The surface our binder covers is a patch on TonB from Enterobacterales, where loops meet short stretches of helix and strand. Aromatic and aliphatic side chains lie there among charged ones, and a helical minibinder of 67 residues rests across them.

Here is the target: MVKSLLFWAVLLITACSNQTNNQNSAIPKQLIVTAPAYPAYAAANRITGYVKFDYDVGADGKVSEMRIIDSKPRFLFEDAVVKAVSQWRFENNKPYHGLHKSVFFRINYDPGMNKITKVLR

And here is the starting binder: QTPEEAEDEAIYRGGLRFQLKTGEKTKREARAYLQFGLRSIKDPERRRRYRAIFREVVREVEAEARQ

Predicted complex (target, then binder):
Amino acid sequence: MVKSLLFWAVLLITACSNQTNNQNSAIPKQLIVTAPAYPAYAAANRITGYVKFDYDVGADGKVSEMRIIDSKPRFLFEDAVVKAVSQWRFENNKPYHGLHKSVFFRINYDPGMNKITKVLR
Amino acid sequence: QTPEEAEDEAIYRGGLRFQLKTGEKTKREARAYLQFGLRSIKDPERRRRYRAIFREVVREVEAEARQ
């Protein structure tokens, strides 16, 4: 049936999305999230920074590839992130290419506090 | 080399020395870590400087261990 408005074609897209709109069905659900440890050298010297990376999830629910996009400072935080990511687990049988994550390393410094805070993004 | 690059390279030097002196990484592990991280550095001069720092720090740490 021809609809009265071209916007009805947009409504057909909505109806199709009702079949394909399995929220996050194309992206595997993360089951185990391990936060990176703050590197000892960085903590001792109060160095903050970040690691930005892409990763792929294999059918076995593990990260199959990790690609550093940027990090600052270089060679300080990447290893901690790699070690944490090696412990991540996702749904099986939902391989996915090209997920992105940014991990920020910050120190919440107040007089009398010894707490080091990491912010995952 | 920019001031920001110089700061990053100085931090790499100190961190690498710390890792080798404390035994957090072996020489082999530290080289693999460098090679992994260099994959995202496209500037050949920056790559060359990081590799030079690696060689210098390893040489220094090994010389100190013989004393």

Every structure and every effect on binding is computed rather than measured, judged from how a predictive model rates the interface. Each trial alters the best design so far, which we call the parent, and is compared with it.

## Trial 1: Asp8Arg and Leu34Phe

Given Asp8Arg and Leu34Phe, the variant is expected to fall far short of the parent in binding. In the parent, Asp8 in the first helix lies against the target's Pro73, and Leu34 in the second against its Phe75. The variant cannot be placed with confidence, so we have no new contacts to read. Repulsion from the target's Lys72 and Arg74 is possible, as is crowding by the new ring.

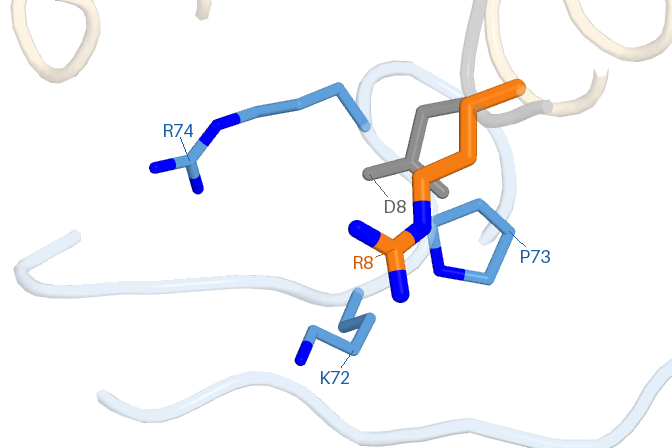
Asp8Arg beside the target's Lys72, Pro73 and Arg74, with the old side chain gray, the new one orange and the target's residues blue. Here and below, any dashes link polar atoms that lie close in one sampled model; the discussion ignores those that don't recur across predictions.

## Trial 2: Phe18Met and Leu38Tyr

The Phe18Met, Leu38Tyr variant is predicted to bind much worse. Phe18, in the first helix, spans the target's Ala40 and Tyr41, while methionine keeps only Tyr41. In the second helix, tyrosine only grazes the target's Phe75, where leucine sits snugly. Either loss of packing could be responsible.

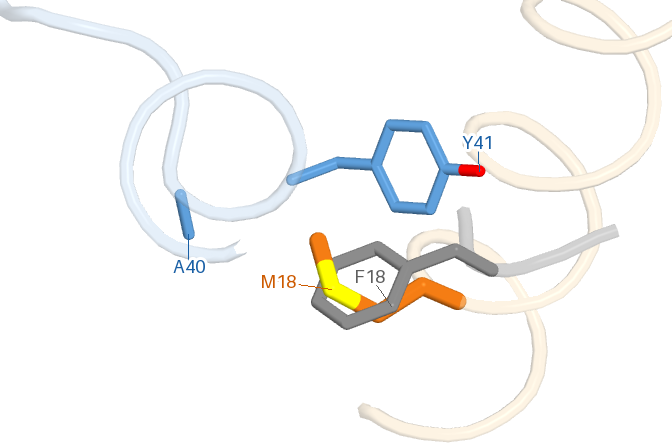
Phe18Met with the target's Ala40 and Tyr41.

## Trial 3: Phe18Ile and Leu34Met

Together, Phe18Ile and Leu34Met seem to hurt predicted binding badly. Isoleucine also reaches the target's Tyr41 but not its Ala40, and Met34 hardly meets its Phe75. Both replacements are hydrophobic, so shape probably matters as well as oiliness.

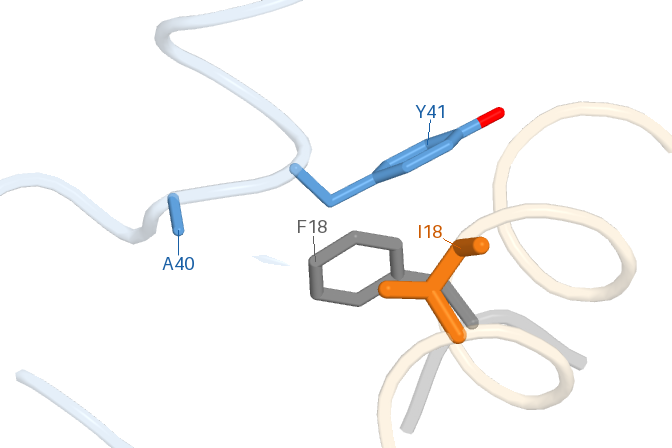
Phe18Ile with the target's Ala40 and Tyr41.

## Trial 4: Tyr12Trp and Ser40Glu

With Tyr12Trp and Ser40Glu, we expect binding far below the parent's. Tryptophan, in the first helix, keeps tyrosine's contact with the target's Phe75. At the end of the second helix, Ser40 hydrogen-bonds to the target's Arg74, but glutamate lies against its Ile68 instead. A charge on a hydrophobic surface may be costly, though the bulkier ring could also be at fault.

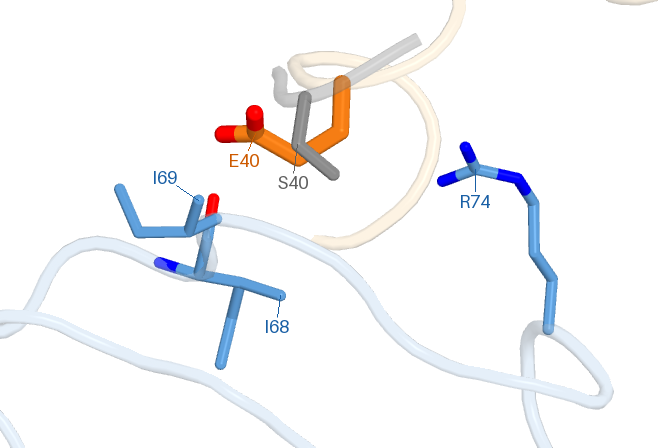
Ser40Glu with the target's Ile68, Ile69 and Arg74.

## Trial 5: Tyr12Phe and Phe18Ser

The variant carrying Tyr12Phe and Phe18Ser binds worse in the model. Phe12 still meets the target's Phe75, and Ser18 touches its Tyr41 but not its Ala40. The binder's Tyr33 also loses a hydrogen bond to the backbone of the target's Asp79. Serine offers a ring little surface, which may contribute.

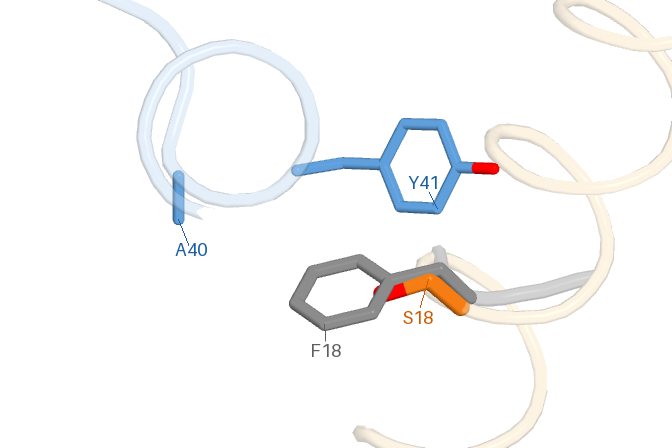
Phe18Ser with the target's Ala40 and Tyr41.

## Trial 6: Gly37Tyr and Ile41Tyr

Gly37Tyr with Ile41Tyr appears to do great harm to computed binding. Gly37, in the second helix, offers a backbone hydrogen bond to the target's Arg74. Tyrosine instead spreads over the target's Ile68, Phe75, Glu78 and Val82, bonding to the backbone of Glu78. In the following loop, the other tyrosine keeps isoleucine's contacts with the target's Arg74 and Phe75 and adds a hydrogen bond to that arginine. But the binder's Tyr33 loses hold of Phe75, and the added bulk may crowd the site.

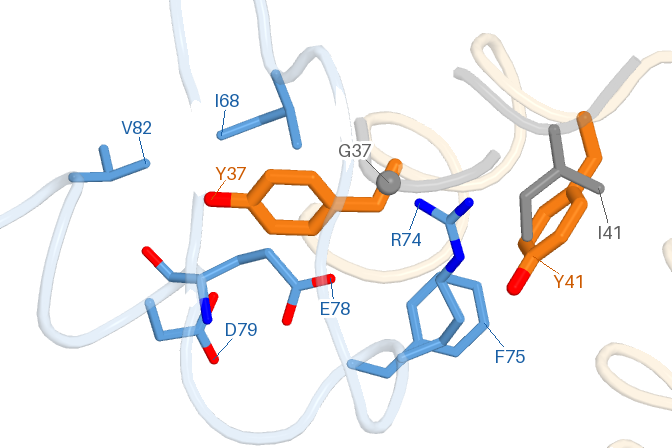
Gly37Tyr and Ile41Tyr with the target's Ile68, Arg74, Phe75, Glu78, Asp79 and Val82.

## Trial 7: Ser40Ala

Given Ser40Ala alone, the variant is expected to surpass the parent. Alanine gives up serine's hydrogen bond to the target's Arg74 and settles against its Ile68, while the binder's Tyr33 trades contact with the target's Phe75 and Glu78 for its Val82. Glutamate reaches Ile68 too, but an uncharged, helix-favoring methyl group probably suits that neighbor better. We carry Ser40Ala forward.

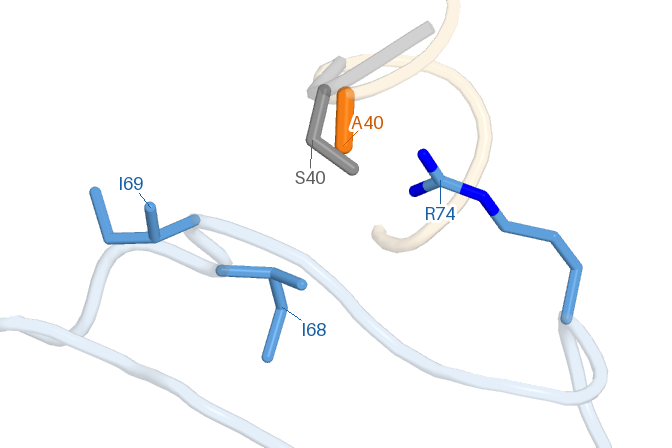
Ser40Ala with the target's Ile68, Ile69 and Arg74.

## Trial 8: Glu24Ile and Leu34Val

The Glu24Ile, Leu34Val variant is predicted to bind worse than this new parent. Glu24, in the loop after the first helix, sits near the like charge of the target's Asp79; isoleucine removes that pairing but finds no lasting contact. Val34 still touches the target's Phe75, though valine is shorter and less comfortable in a helix, which may outweigh any electrostatic relief.

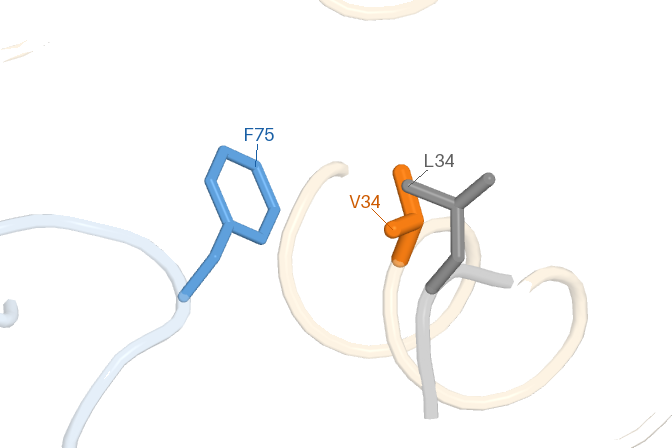
Leu34Val with the target's Phe75.

## Trial 9: Gly15Tyr and Tyr50Phe

Gly15Tyr and Tyr50Phe together seem to help predicted binding. Gly15, in the first helix, only brushes the target's Tyr41, whereas tyrosine lies against its Tyr41, Phe75 and Leu76, apparently filling an empty hydrophobic space. In the third helix, Phe50 keeps tyrosine's contact with the target's Phe75 and adds its Arg74. The binder's Phe18 loses the target's Ala40, so that contact looks dispensable here. We cannot divide the credit, and both replacements join the parent.

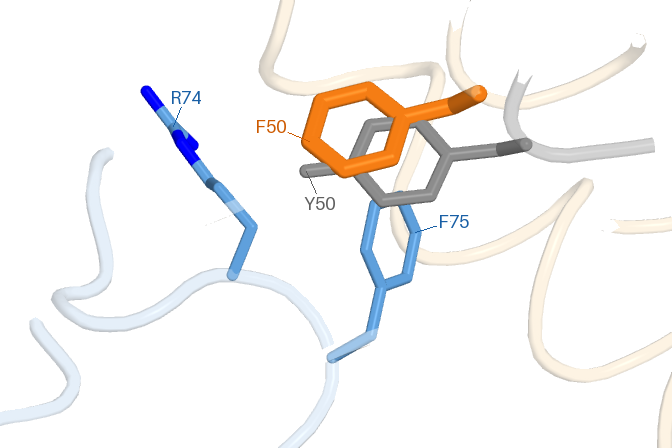
Tyr50Phe with the target's Arg74 and Phe75.

## Trial 10: Ile11Val

With Ile11Val, we expect binding about equal to the parent's. Both side chains rest on the target's Pro73 from the first helix, so the extra carbon seems to add little. The parent keeps isoleucine.

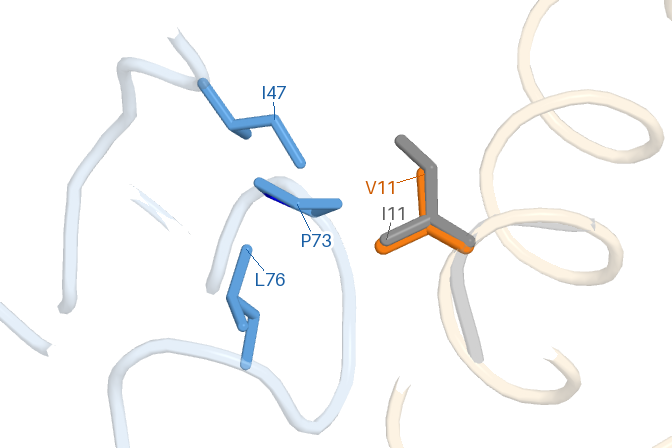
Ile11Val with the target's Ile47, Pro73 and Leu76.

## Trial 11: Leu38Glu

The Leu38Glu variant binds about as well in the model. Glutamate still lies against the target's Phe75, perhaps using its methylene groups while the charge stays in water. The backbone of the binder's Gly14 gains a hydrogen bond to the target's Tyr41. With no clear advantage, leucine stays.

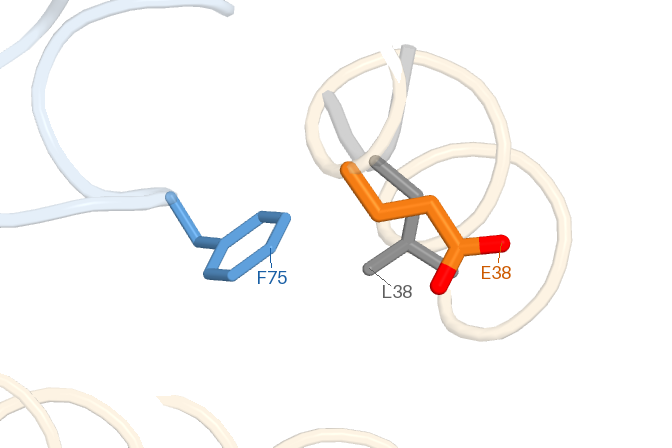
Leu38Glu with the target's Phe75.

## Trial 12: Phe36Val and Ile41Trp

Phe36Val with Ile41Trp appears to hurt computed binding severely. From the second helix, Phe36 covers the target's Ile68 and Val82; valine holds neither, and the binder's Ala40 loses Ile68 as well. Trp41 touches the target's Arg74 and Phe75, as isoleucine does. Uncovering that aliphatic patch is a plausible cause, though a large ring at binder position 41 may share the blame.

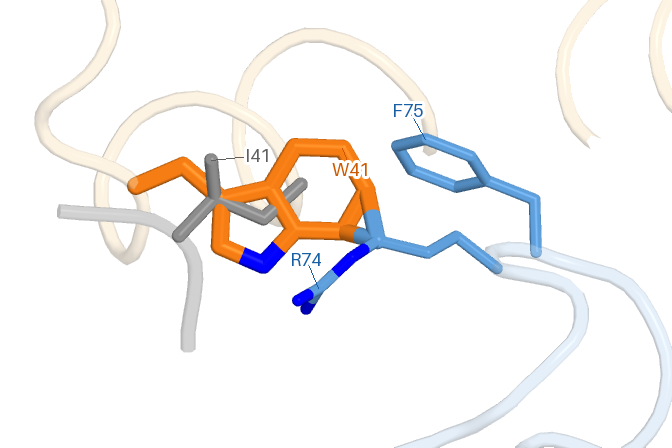
Ile41Trp with the target's Arg74 and Phe75.

## Trial 13: Tyr12Asp and Phe18His

Given Tyr12Asp and Phe18His, the variant is expected to trail the parent by a wide margin. Asp12 still touches the target's Phe75 and adds hydrogen bonds to the backbone of its Arg74, Phe75 and Leu76, while His18 keeps contact with its Tyr41. Yet the binder shifts on the surface. The new bonds may not repay stripping water from a carboxylate and giving up two largely nonpolar rings.

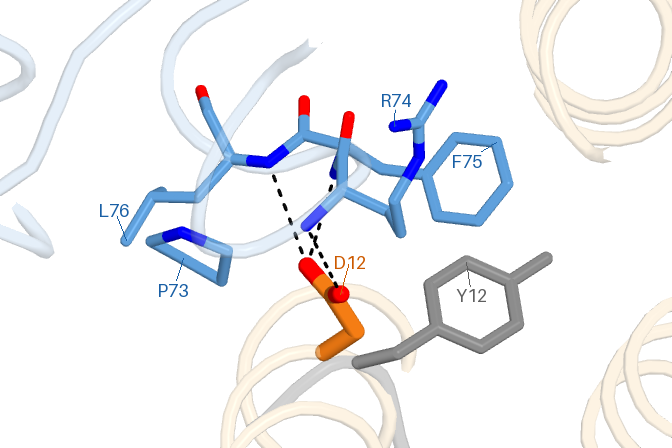
Tyr12Asp with the target's Pro73, Arg74, Phe75 and Leu76.

## Trial 14: Asp8Tyr

The Asp8Tyr variant is predicted to bind worse. In the current parent, Asp8 touches the target's Pro73 and forms a salt bridge with its Lys72. Tyrosine leans on both but cannot pair charges, and the binder's Glu4 loses its packing against that lysine. This basic loop seems to prefer an acid, which also fits the result with arginine.

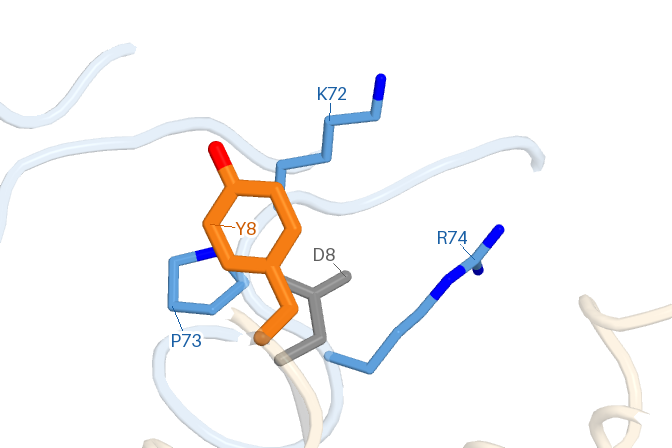
Asp8Tyr with the target's Lys72, Pro73 and Arg74.

## Trial 15: Leu38Val

Leu38Val seems to weaken predicted binding. Valine still touches the target's Phe75, so the contacts do not explain the drop. Since glutamate is tolerated here, reach or helix preference may matter more than hydrophobicity, though the tyrosine variant cautions against sheer bulk.

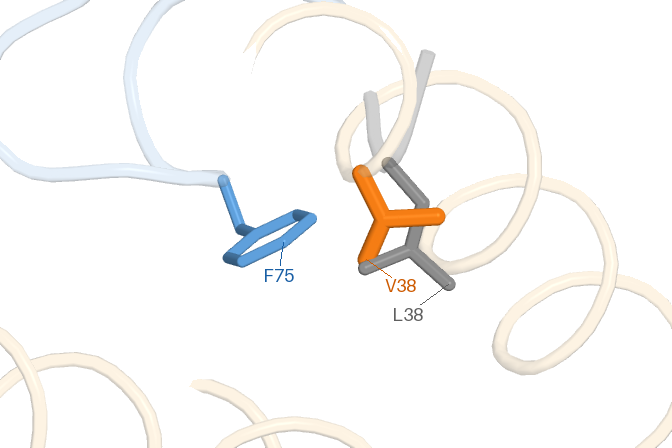
Leu38Val with the target's Phe75.

## Trial 16: Tyr33Phe and Gly37Leu

With Tyr33Phe and Gly37Leu, we expect the variant to outdo the parent. In the second helix, Phe33 gives up tyrosine's hydrogen bonds to the backbone of the target's Phe75 and Asp79, and its packing on Phe75. It stays on the target's Glu78 and Asp79 and gains its Val82. Leu37 now covers the target's Phe75, which glycine only skims, and reaches its Glu78. Leucine may fill the gap without the crowding suspected for tyrosine, but neither replacement is tested alone. Both are kept.

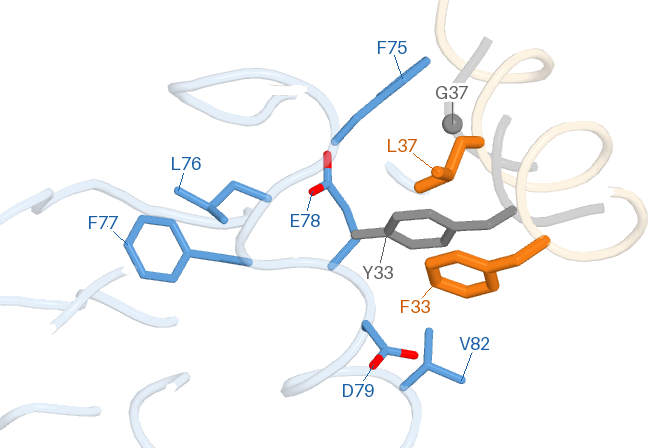
Tyr33Phe and Gly37Leu with the target's Phe75, Leu76, Phe77, Glu78, Asp79 and Val82.

## What this target wants

The best design overall carries Gly15Tyr, Tyr33Phe, Gly37Leu, Ser40Ala and Tyr50Phe. It has a confidently modelled interface and is predicted to bind far better than the starting binder.

Here is its sequence: QTPEEAEDEAIYRGYLRFQLKTGEKTKREARAFLQFLLRAIKDPERRRRFRAIFREVVREVEAEARQ

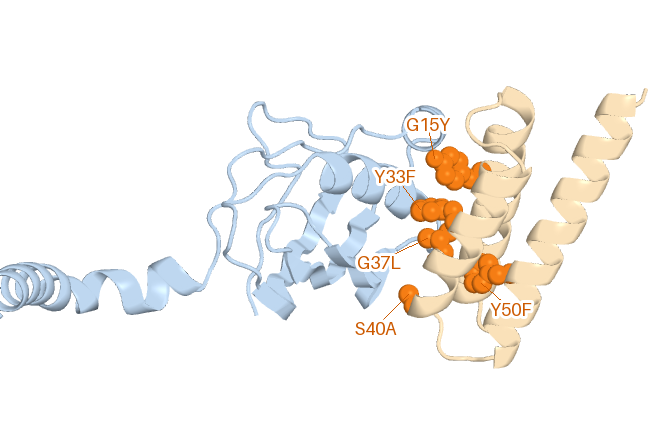
The final complex, with the target pale blue, the binder pale orange and the side chains that differ from the start as orange spheres.

The predictions favor a largely hydrophobic collar around the target's Phe75, built from the binder's Tyr12, Leu34, Leu37, Leu38, Ile41 and Phe50. On one side, they favor aromatic rings at binder positions 15 and 18 against the target's Tyr41. On the other, they favor Phe33, Phe36 and a small Ala40 over the target's Val82 and Ile68. At the rim, the design keeps complementary charges: Glu4 and Asp8 by the target's basic loop, and Lys25 by its Asp79. Binder position 11 accepts valine, and position 38 accepts glutamate.

The predictions argue against tyrosine at binder position 8 and valine at 38. More tentatively, since these come from paired replacements, they discourage large rings at binder position 41, exchanging Leu34, and removing the rings at 12, 18 or 36. Throughout, they tend to favor well-fitted nonpolar packing over extra hydrogen bonds.